The target is the flagellar biosynthesis protein FlaG from an unclassified Thermofilum, or possibly one domain of it.

Target sequence: MLAYIWIIGYQGTLTQQASAQQLQERIKIEAVGYSGTNLDVYIRNIGDIQVTIDAVYVINPDGSVNNYVSSLGATLTPGQMGTIQVSGVTLTAGNTYVVKVVTAKGTEATYTWTYRT

Starting binder, a 73-residue minibinder: NFHPFPEPRSPEMARRLDRVLDRYNIVQNGNVEMARRFFDAMERMEDALRRGDDRDAERWLRRMERTVDDYAQ

Predicted structure:
């Protein structure tokens, strides 16, 4: 009797922990490339559930939006990487910019860099 | 505005890709010429992976690694 109860309790804890981890979105901005007009943002789903990328923002040093794309519906399965291009981006050398990626469920990731030539 | 990147078939190639992306971000510091060279090679690696040409994909991965090495000074 007691050994059976212990086994059930142990499995329940492991299942709960794994399920919580599987329900959490985790994304990573792997790289940001700039062509002089377009910003290419490489995003990987590093979690265990599918994510849908909704928007990508490029943010100026003063906090205003340089440019963005939204309503992307861009689906990434676990481990998958994809590229999102933000067009019409004008960066000034010496300035520090932020890329923010937002999923349909509201998960965010940011990437900060200083643009140099 | 969105396209998925094909998964490398080899776990070793996948780890090398992840590592070179991390190194790129440390080294690039907004460098436009480095970015053009790096992402051109990455696009060609992507194309090779789509064709199932793992040998060509590894060649372009090595080009990405070399680009980071060249700018790491």
């Amino acid at each position: 009797m007691l050994a059976y109860i212990w086994i059930i309790g142990y499995q329940g804890t492991l299942t709960q922990q794994a399920s919580a981890q599987q329900l959490q979105e985790r994304i990573k901005i792997e790289a940001v490339g700039y062509s002089g007009t377009n910003l290419d943002v490489y995003i990987r789903n590093i979690g265990d559930i599918q994510v849908t990328i909704d928007a990508v923002y490029v943010i100026n040093p003063d906090g205003s939006v340089n440019n963005y794309v939204s309503s992307l519906g861009a689906t990434l399965t676990p481990g998958q990487m994809g590229t999102i291009q933000v067009s019409g981006v004008t960066l000034t050398a010496g300035n520090t910019y932020v890329v923010k990626v937002v999923t349909a469920k509201g998960t965010e990731a940011t990437y900060t860099w200083t643009y140099r030539t | 505005n969105f396209h998925p990147f094909p998964e490398p078939r080899s776990p070793e190639m996948a780890r090398r890709l992840d590592r070179v992306l991390d190194r790129y971000n440390i080294v690039q510091n907004g460098n436009v010429e480095m970015a053009r060279r790096f992402f051109d090679a990455m696009e060609r690696m992507e194309d090779a992976l789509r064709r199932g040409d793992d040998r060509d994909a590894e060649r372009w991965l090595r080009r990405m690694e070399r680009t980071v090495d060249d700018y790491a000074q």

Every structure and binding outcome here comes from computation rather than experiment.

What does M42H do in the binder's second helix? The modelled interface deteriorates sharply. Met42 rests against the target's Tyr42 and Met81, whereas the histidine variant cannot be placed reliably on the target. A rigid, polar ring probably suits this greasy patch less than flexible methionine does. The starting design remains the parent, the best design so far, on which each trial builds.

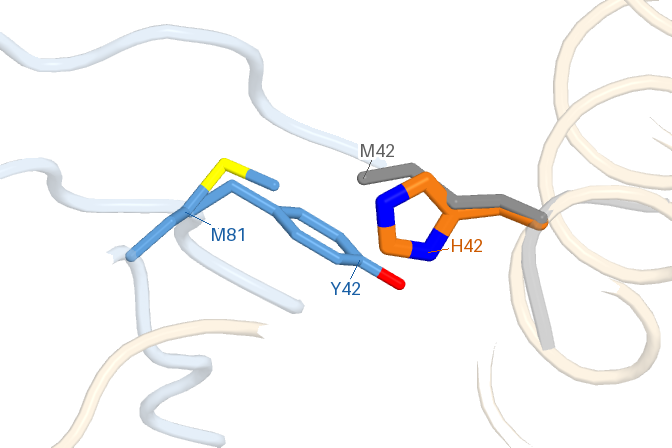
M42H, laid onto the parent's pose near target Tyr42 and Met81, with the old side chain gray, the new one orange and target residues blue. The close-ups each come from a single predicted structure, whose polar contacts are dashed; some don't hold up in repeat predictions, and the text doesn't count them.

How does F5D, in the loop after the binder's N-terminal strand, fare? It gives a poorer predicted binder and is dropped. Phe5 lies against target Met81 and shares a backbone hydrogen bond with it. With aspartate, no dependable pose emerges, perhaps because a small, charged group cannot replace a nonpolar ring.

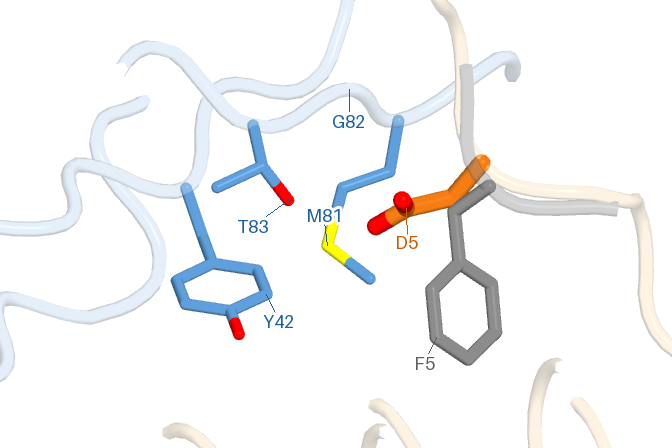
F5D, laid onto the parent's pose, with target Tyr42, Met81, Gly82 and Thr83.

What follows from V32G, at the start of the binder's second helix? The modelled interface improves greatly, and this design becomes the parent. Valine leans on target Tyr115; glycine gives that up but forms a backbone hydrogen bond with target Arg116. Valine's branching close to the main chain may have hindered this pairing.

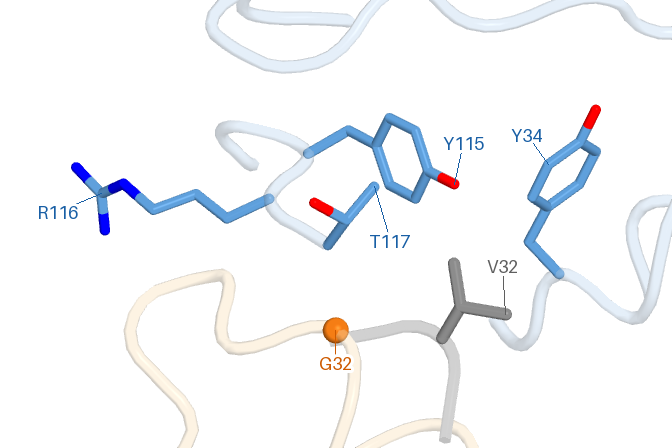
V32G, with target Tyr34, Tyr115, Arg116 and Thr117.

What happens with F5M in the binder's loop? The variant is far less likely to bind, by the model, so Phe5 stays. Methionine keeps both the backbone hydrogen bond and the packing with target Met81, leaving the loss unexplained by the contacts. A flat, rigid ring may fit better than a flexible chain.

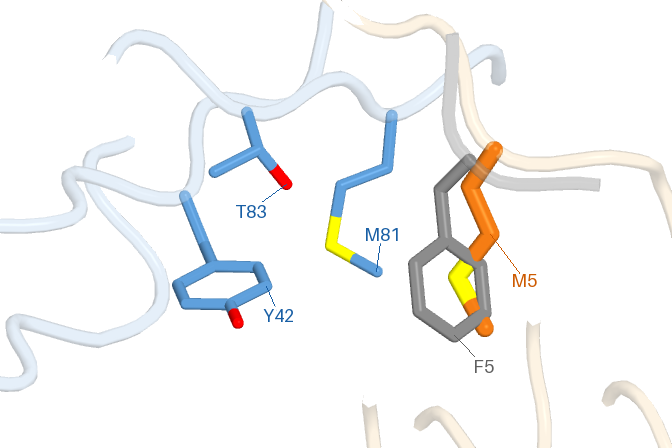
F5M, with target Tyr42, Met81 and Thr83.

How does the binder's first helix take D22Q? The change is predicted to be harmless, but brings no gain and is not kept. Asp22 forms a salt bridge with target Lys28 while sitting near the like-charged target Glu30. Glutamine makes no lasting contact, so the lost attraction and the relieved repulsion may roughly cancel.

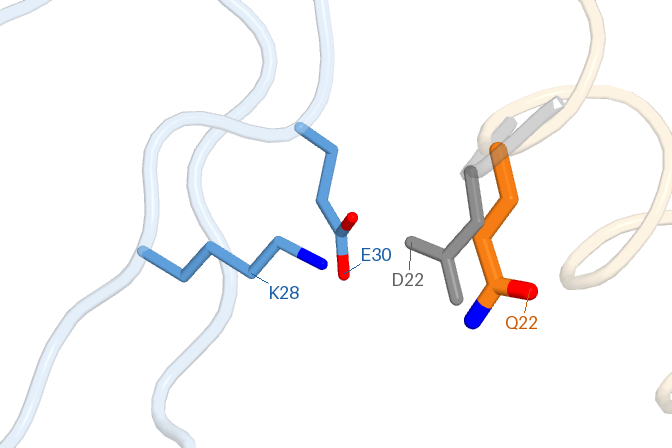
D22Q, with target Lys28 and Glu30.

And F5L in the binder's loop? This is a much poorer predicted binder, and the parent stands. Leucine, like phenylalanine, touches target Met81 and pairs with its backbone, so again the contacts give no explanation. Together, the three substitutions suggest that the site wants the shape of an aromatic ring as well as hydrophobicity.

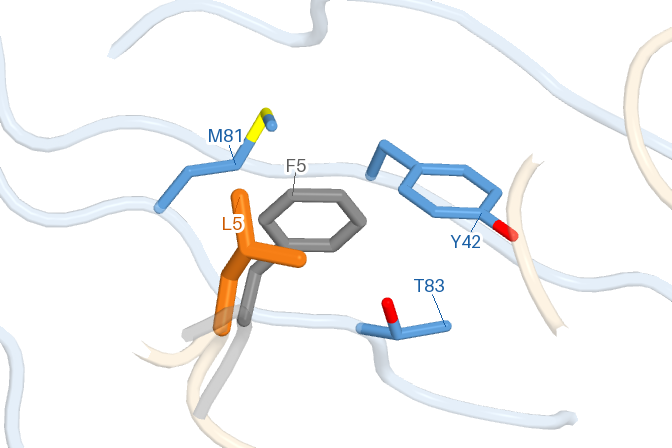
F5L, with target Tyr42, Met81 and Thr83.

What is the effect of E33Q in the binder's second helix? The modelled interface is essentially unchanged, and Glu33 is retained. Glutamate only grazes target Thr117, and glutamine finds no steady partner. A charge at the rim of the interface apparently has little to contribute.

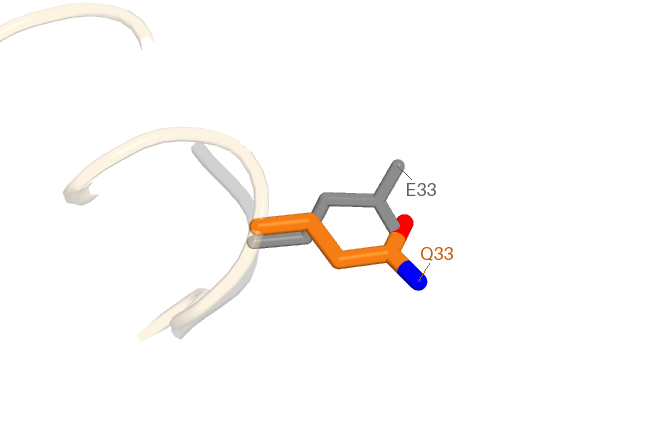
E33Q, with no target residue close enough to be drawn.

Where does G32E, at the start of that helix, lead? The design is about as likely to bind, by the model, and glycine stays. Glutamate preserves the backbone bond to target Arg116, hydrogen-bonds to target Tyr115, and lies against Tyr115 and Thr117. Elsewhere, binder Glu43 comes near the like-charged target Asp40. Since a long side chain is tolerated, the earlier gain probably owes more to the backbone bond than to glycine's size.

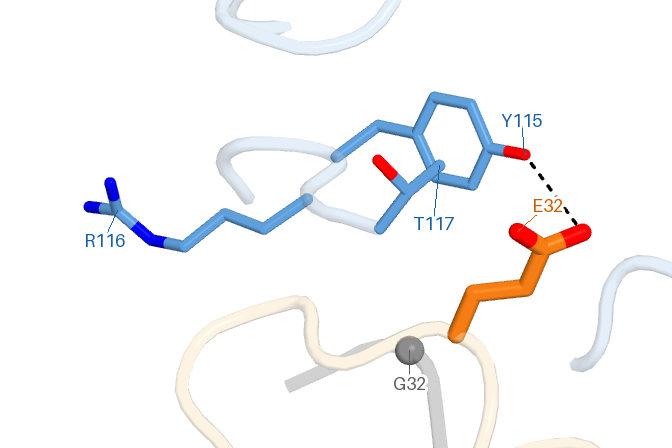
G32E, with target Tyr115, Arg116 and Thr117.

What comes of L21V in the binder's first helix? It is predicted to be harmful and is discarded. Leu21 reaches both Glu30 and Met81 on the target, while the shorter valine reaches only Glu30. The missing nonpolar contact with Met81 is a likely cause, and valine is also less at home in a helix.

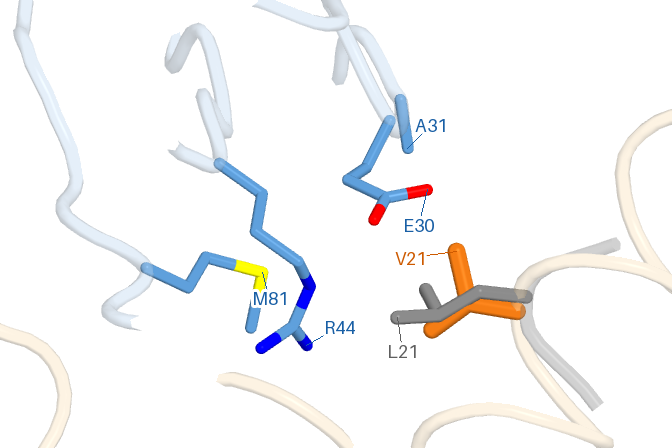
L21V, with target Glu30, Ala31, Arg44 and Met81.

How does the binder's N-terminal strand respond to F2P? The modelled interface deteriorates severely, so the parent is unchanged. Phe2 nestles among target Ala74, Leu76, Gly82 and Ile84. With proline, the binder adopts a different pose, and position 2 merely brushes target Arg26 and Ile46. Proline lacks both the aromatic bulk and a backbone NH, so it plausibly upsets the packing and the strand together.

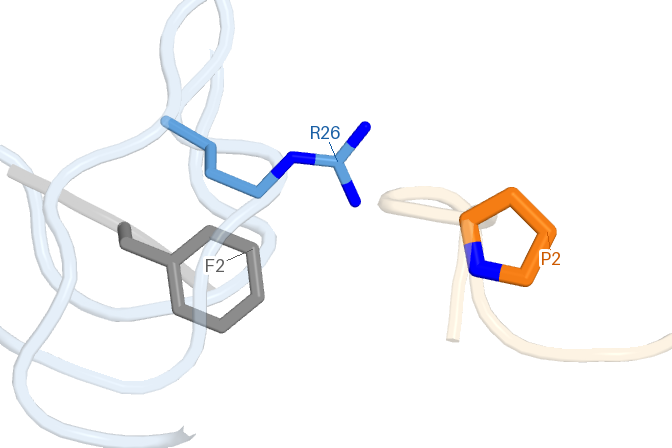
F2P, with the old binder laid onto the new pose and target Arg26 drawn.

What does H3R bring to the same strand? The result is a better predicted binder, which becomes the parent and carries V32G with it. Histidine and arginine both pair with the backbone of target Thr83 and pack against that residue. The one new contact, binder Glu43 near target Asp40, puts like charges together, so the contacts do not account for the gain. Arginine's long chain may simply lie more comfortably across the threonine.

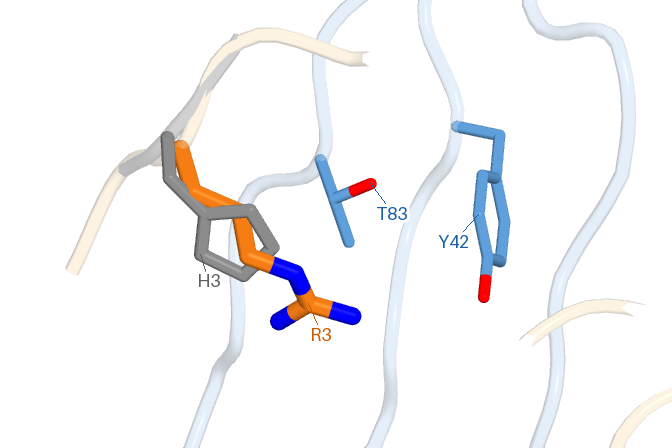
H3R, with target Tyr42 and Thr83.

What happens when N25V is made in the binder's first helix? Binding becomes much less likely, by the model, and Asn25 is kept. Asparagine hydrogen-bonds to the backbone of target Glu30 and to target Tyr111, against which it also packs. Valine can form neither bond and only skims target Lys28.

The pose shifts as well. Binder Asn29 and Gly30 lose their bonds to target Arg116, and binder Asp18 moves away from target Glu30. Binder Leu21 and Asp22 now meet target Arg44, by packing and a salt bridge respectively, and binder Phe39 touches target Trp6. Asparagine's bonds thus seem to hold the helix in register.

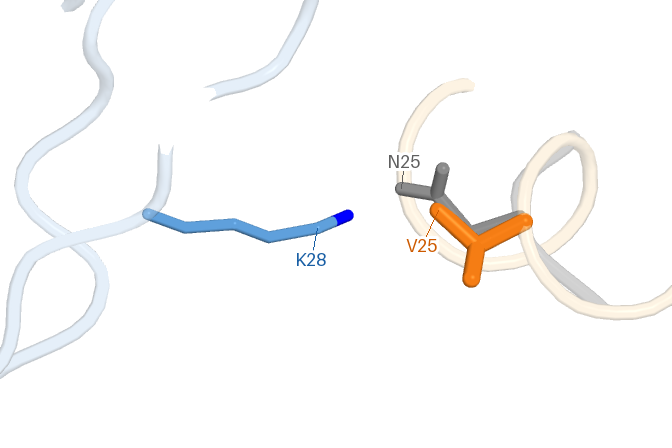
N25V, with the old binder laid onto the new pose and target Lys28 drawn.

How does E33R play out in the binder's second helix? It is predicted to be neutral and is not carried forward. Arginine, like glutamate, makes only a glancing contact with target Thr117. Negative, neutral and positive side chains all perform similarly here, suggesting that the target hardly senses this position.

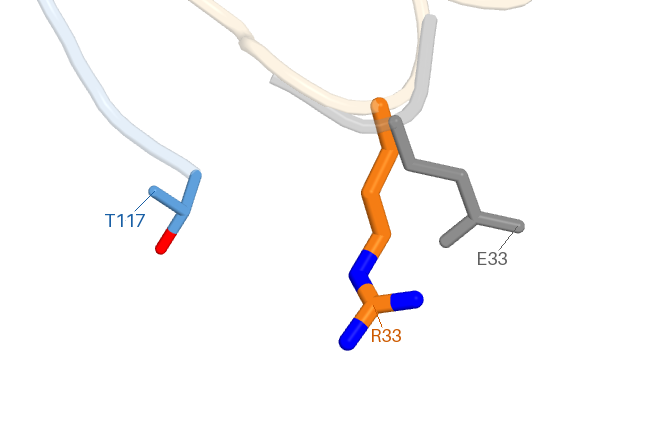
E33R, with target Thr117.

What about R3S in the binder's strand? The modelled interface deteriorates, and arginine stays. Serine maintains the backbone hydrogen bond with target Thr83 but no longer packs against it. Strand pairing alone apparently supplies only part of this position's value.

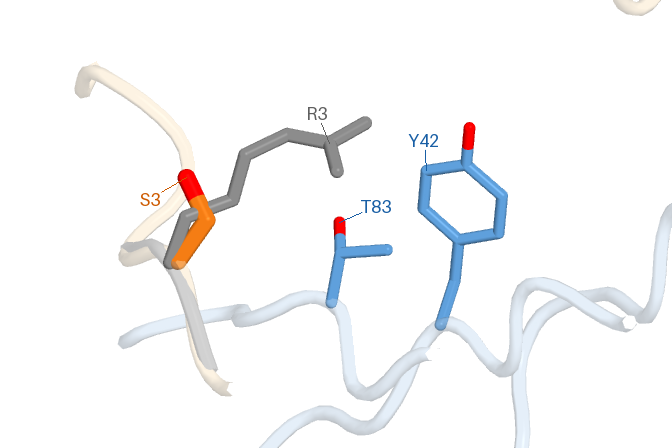
R3S, with target Tyr42 and Thr83.

How does R3A compare with the parent? It too is a poorer predicted binder and is set aside. Alanine keeps the backbone bond to target Thr83 and loses the packing. Polar serine and nonpolar alanine share this shortfall, which points to insufficient reach, although the loss of arginine's charge could also matter.

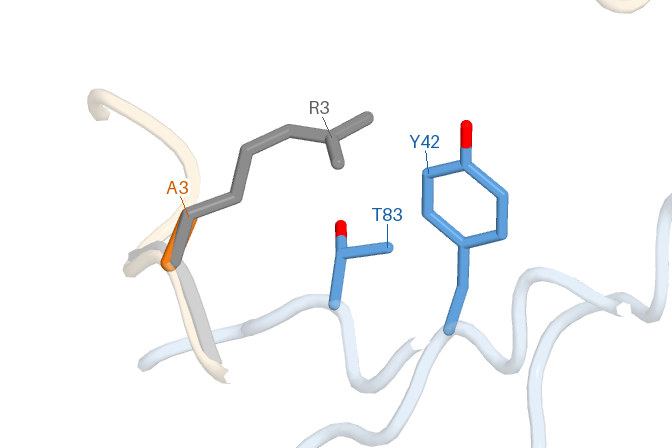
R3A, with target Tyr42 and Thr83.

What results from F2I in the binder's strand? The design is less likely to bind, by the model, so Phe2 remains. Isoleucine still contacts target Ala74, Leu76, Gly82 and Ile84, but binder Asn1 loses its backbone hydrogen bond with target Gln85. The smaller, branched side chain may seat the end of the strand less securely.

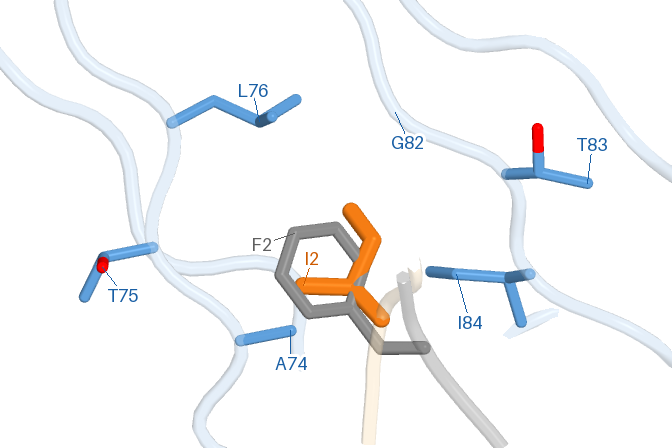
F2I, with target Ala74, Thr75, Leu76, Gly82, Thr83 and Ile84.

How does N25D fare in the binder's first helix? The change is predicted to be harmful, and the parent holds. Aspartate retains a hydrogen bond to target Tyr111 but loses the packing on it and the bond to the backbone of target Glu30. Elsewhere, binder Phe5 gains contact with target Tyr42, and binder Asp18 draws away from target Glu30. Asparagine's amide can donate a hydrogen bond, which neither charged aspartate nor valine can, and this probably underlies both results.

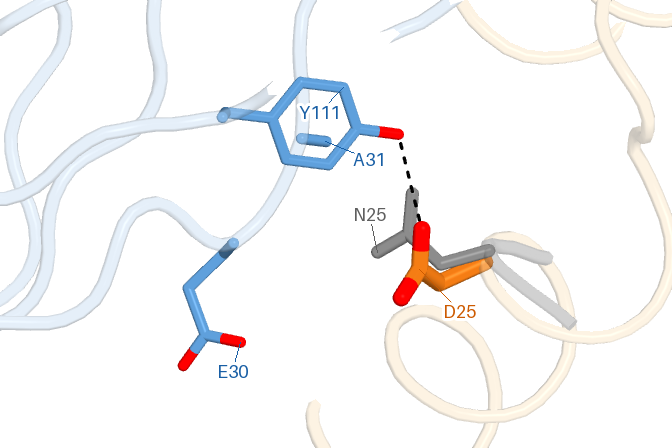
N25D, with target Glu30, Ala31 and Tyr111.

The best design overall is V32G+H3R, a far better predicted binder than the start, with a confidently modelled interface.

Its sequence: NFRPFPEPRSPEMARRLDRVLDRYNIVQNGNGEMARRFFDAMERMEDALRRGDDRDAERWLRRMERTVDDYAQ

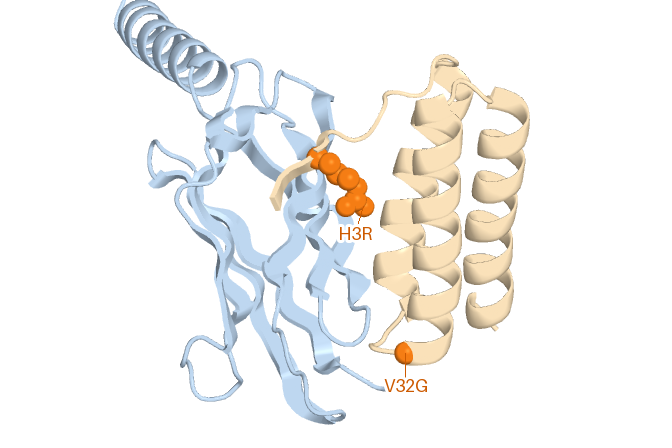
The whole final complex, with the target pale blue, the binder pale orange and the side chains that differ from the start as orange spheres.

For this target, the predictions favor a binder that pairs its backbone with Met81, Thr83 and Gln85 and covers the neighboring surface with large side chains. That means phenylalanine at binder positions 2 and 5, and a long residue at 3, with arginine the best tried. Binder Leu21 and Met42 supply nonpolar packing on target Met81 and Tyr42 respectively, while Asn25 needs its amide to link target Glu30 and Tyr111. Position 32 should allow a backbone bond to target Arg116, as glycine and glutamate do. Binder Phe39, against target residues 31 to 33 and Tyr42, and the salt bridge from binder Asp18 to target Arg44 also appear in the interface, though neither was varied.

The predictions weigh against replacing either tested phenylalanine, shortening the side chains at 3 or 21, and placing aspartate or valine at 25, valine at 32 or histidine at 42. Charge at binder positions 22 and 33 makes little modelled difference.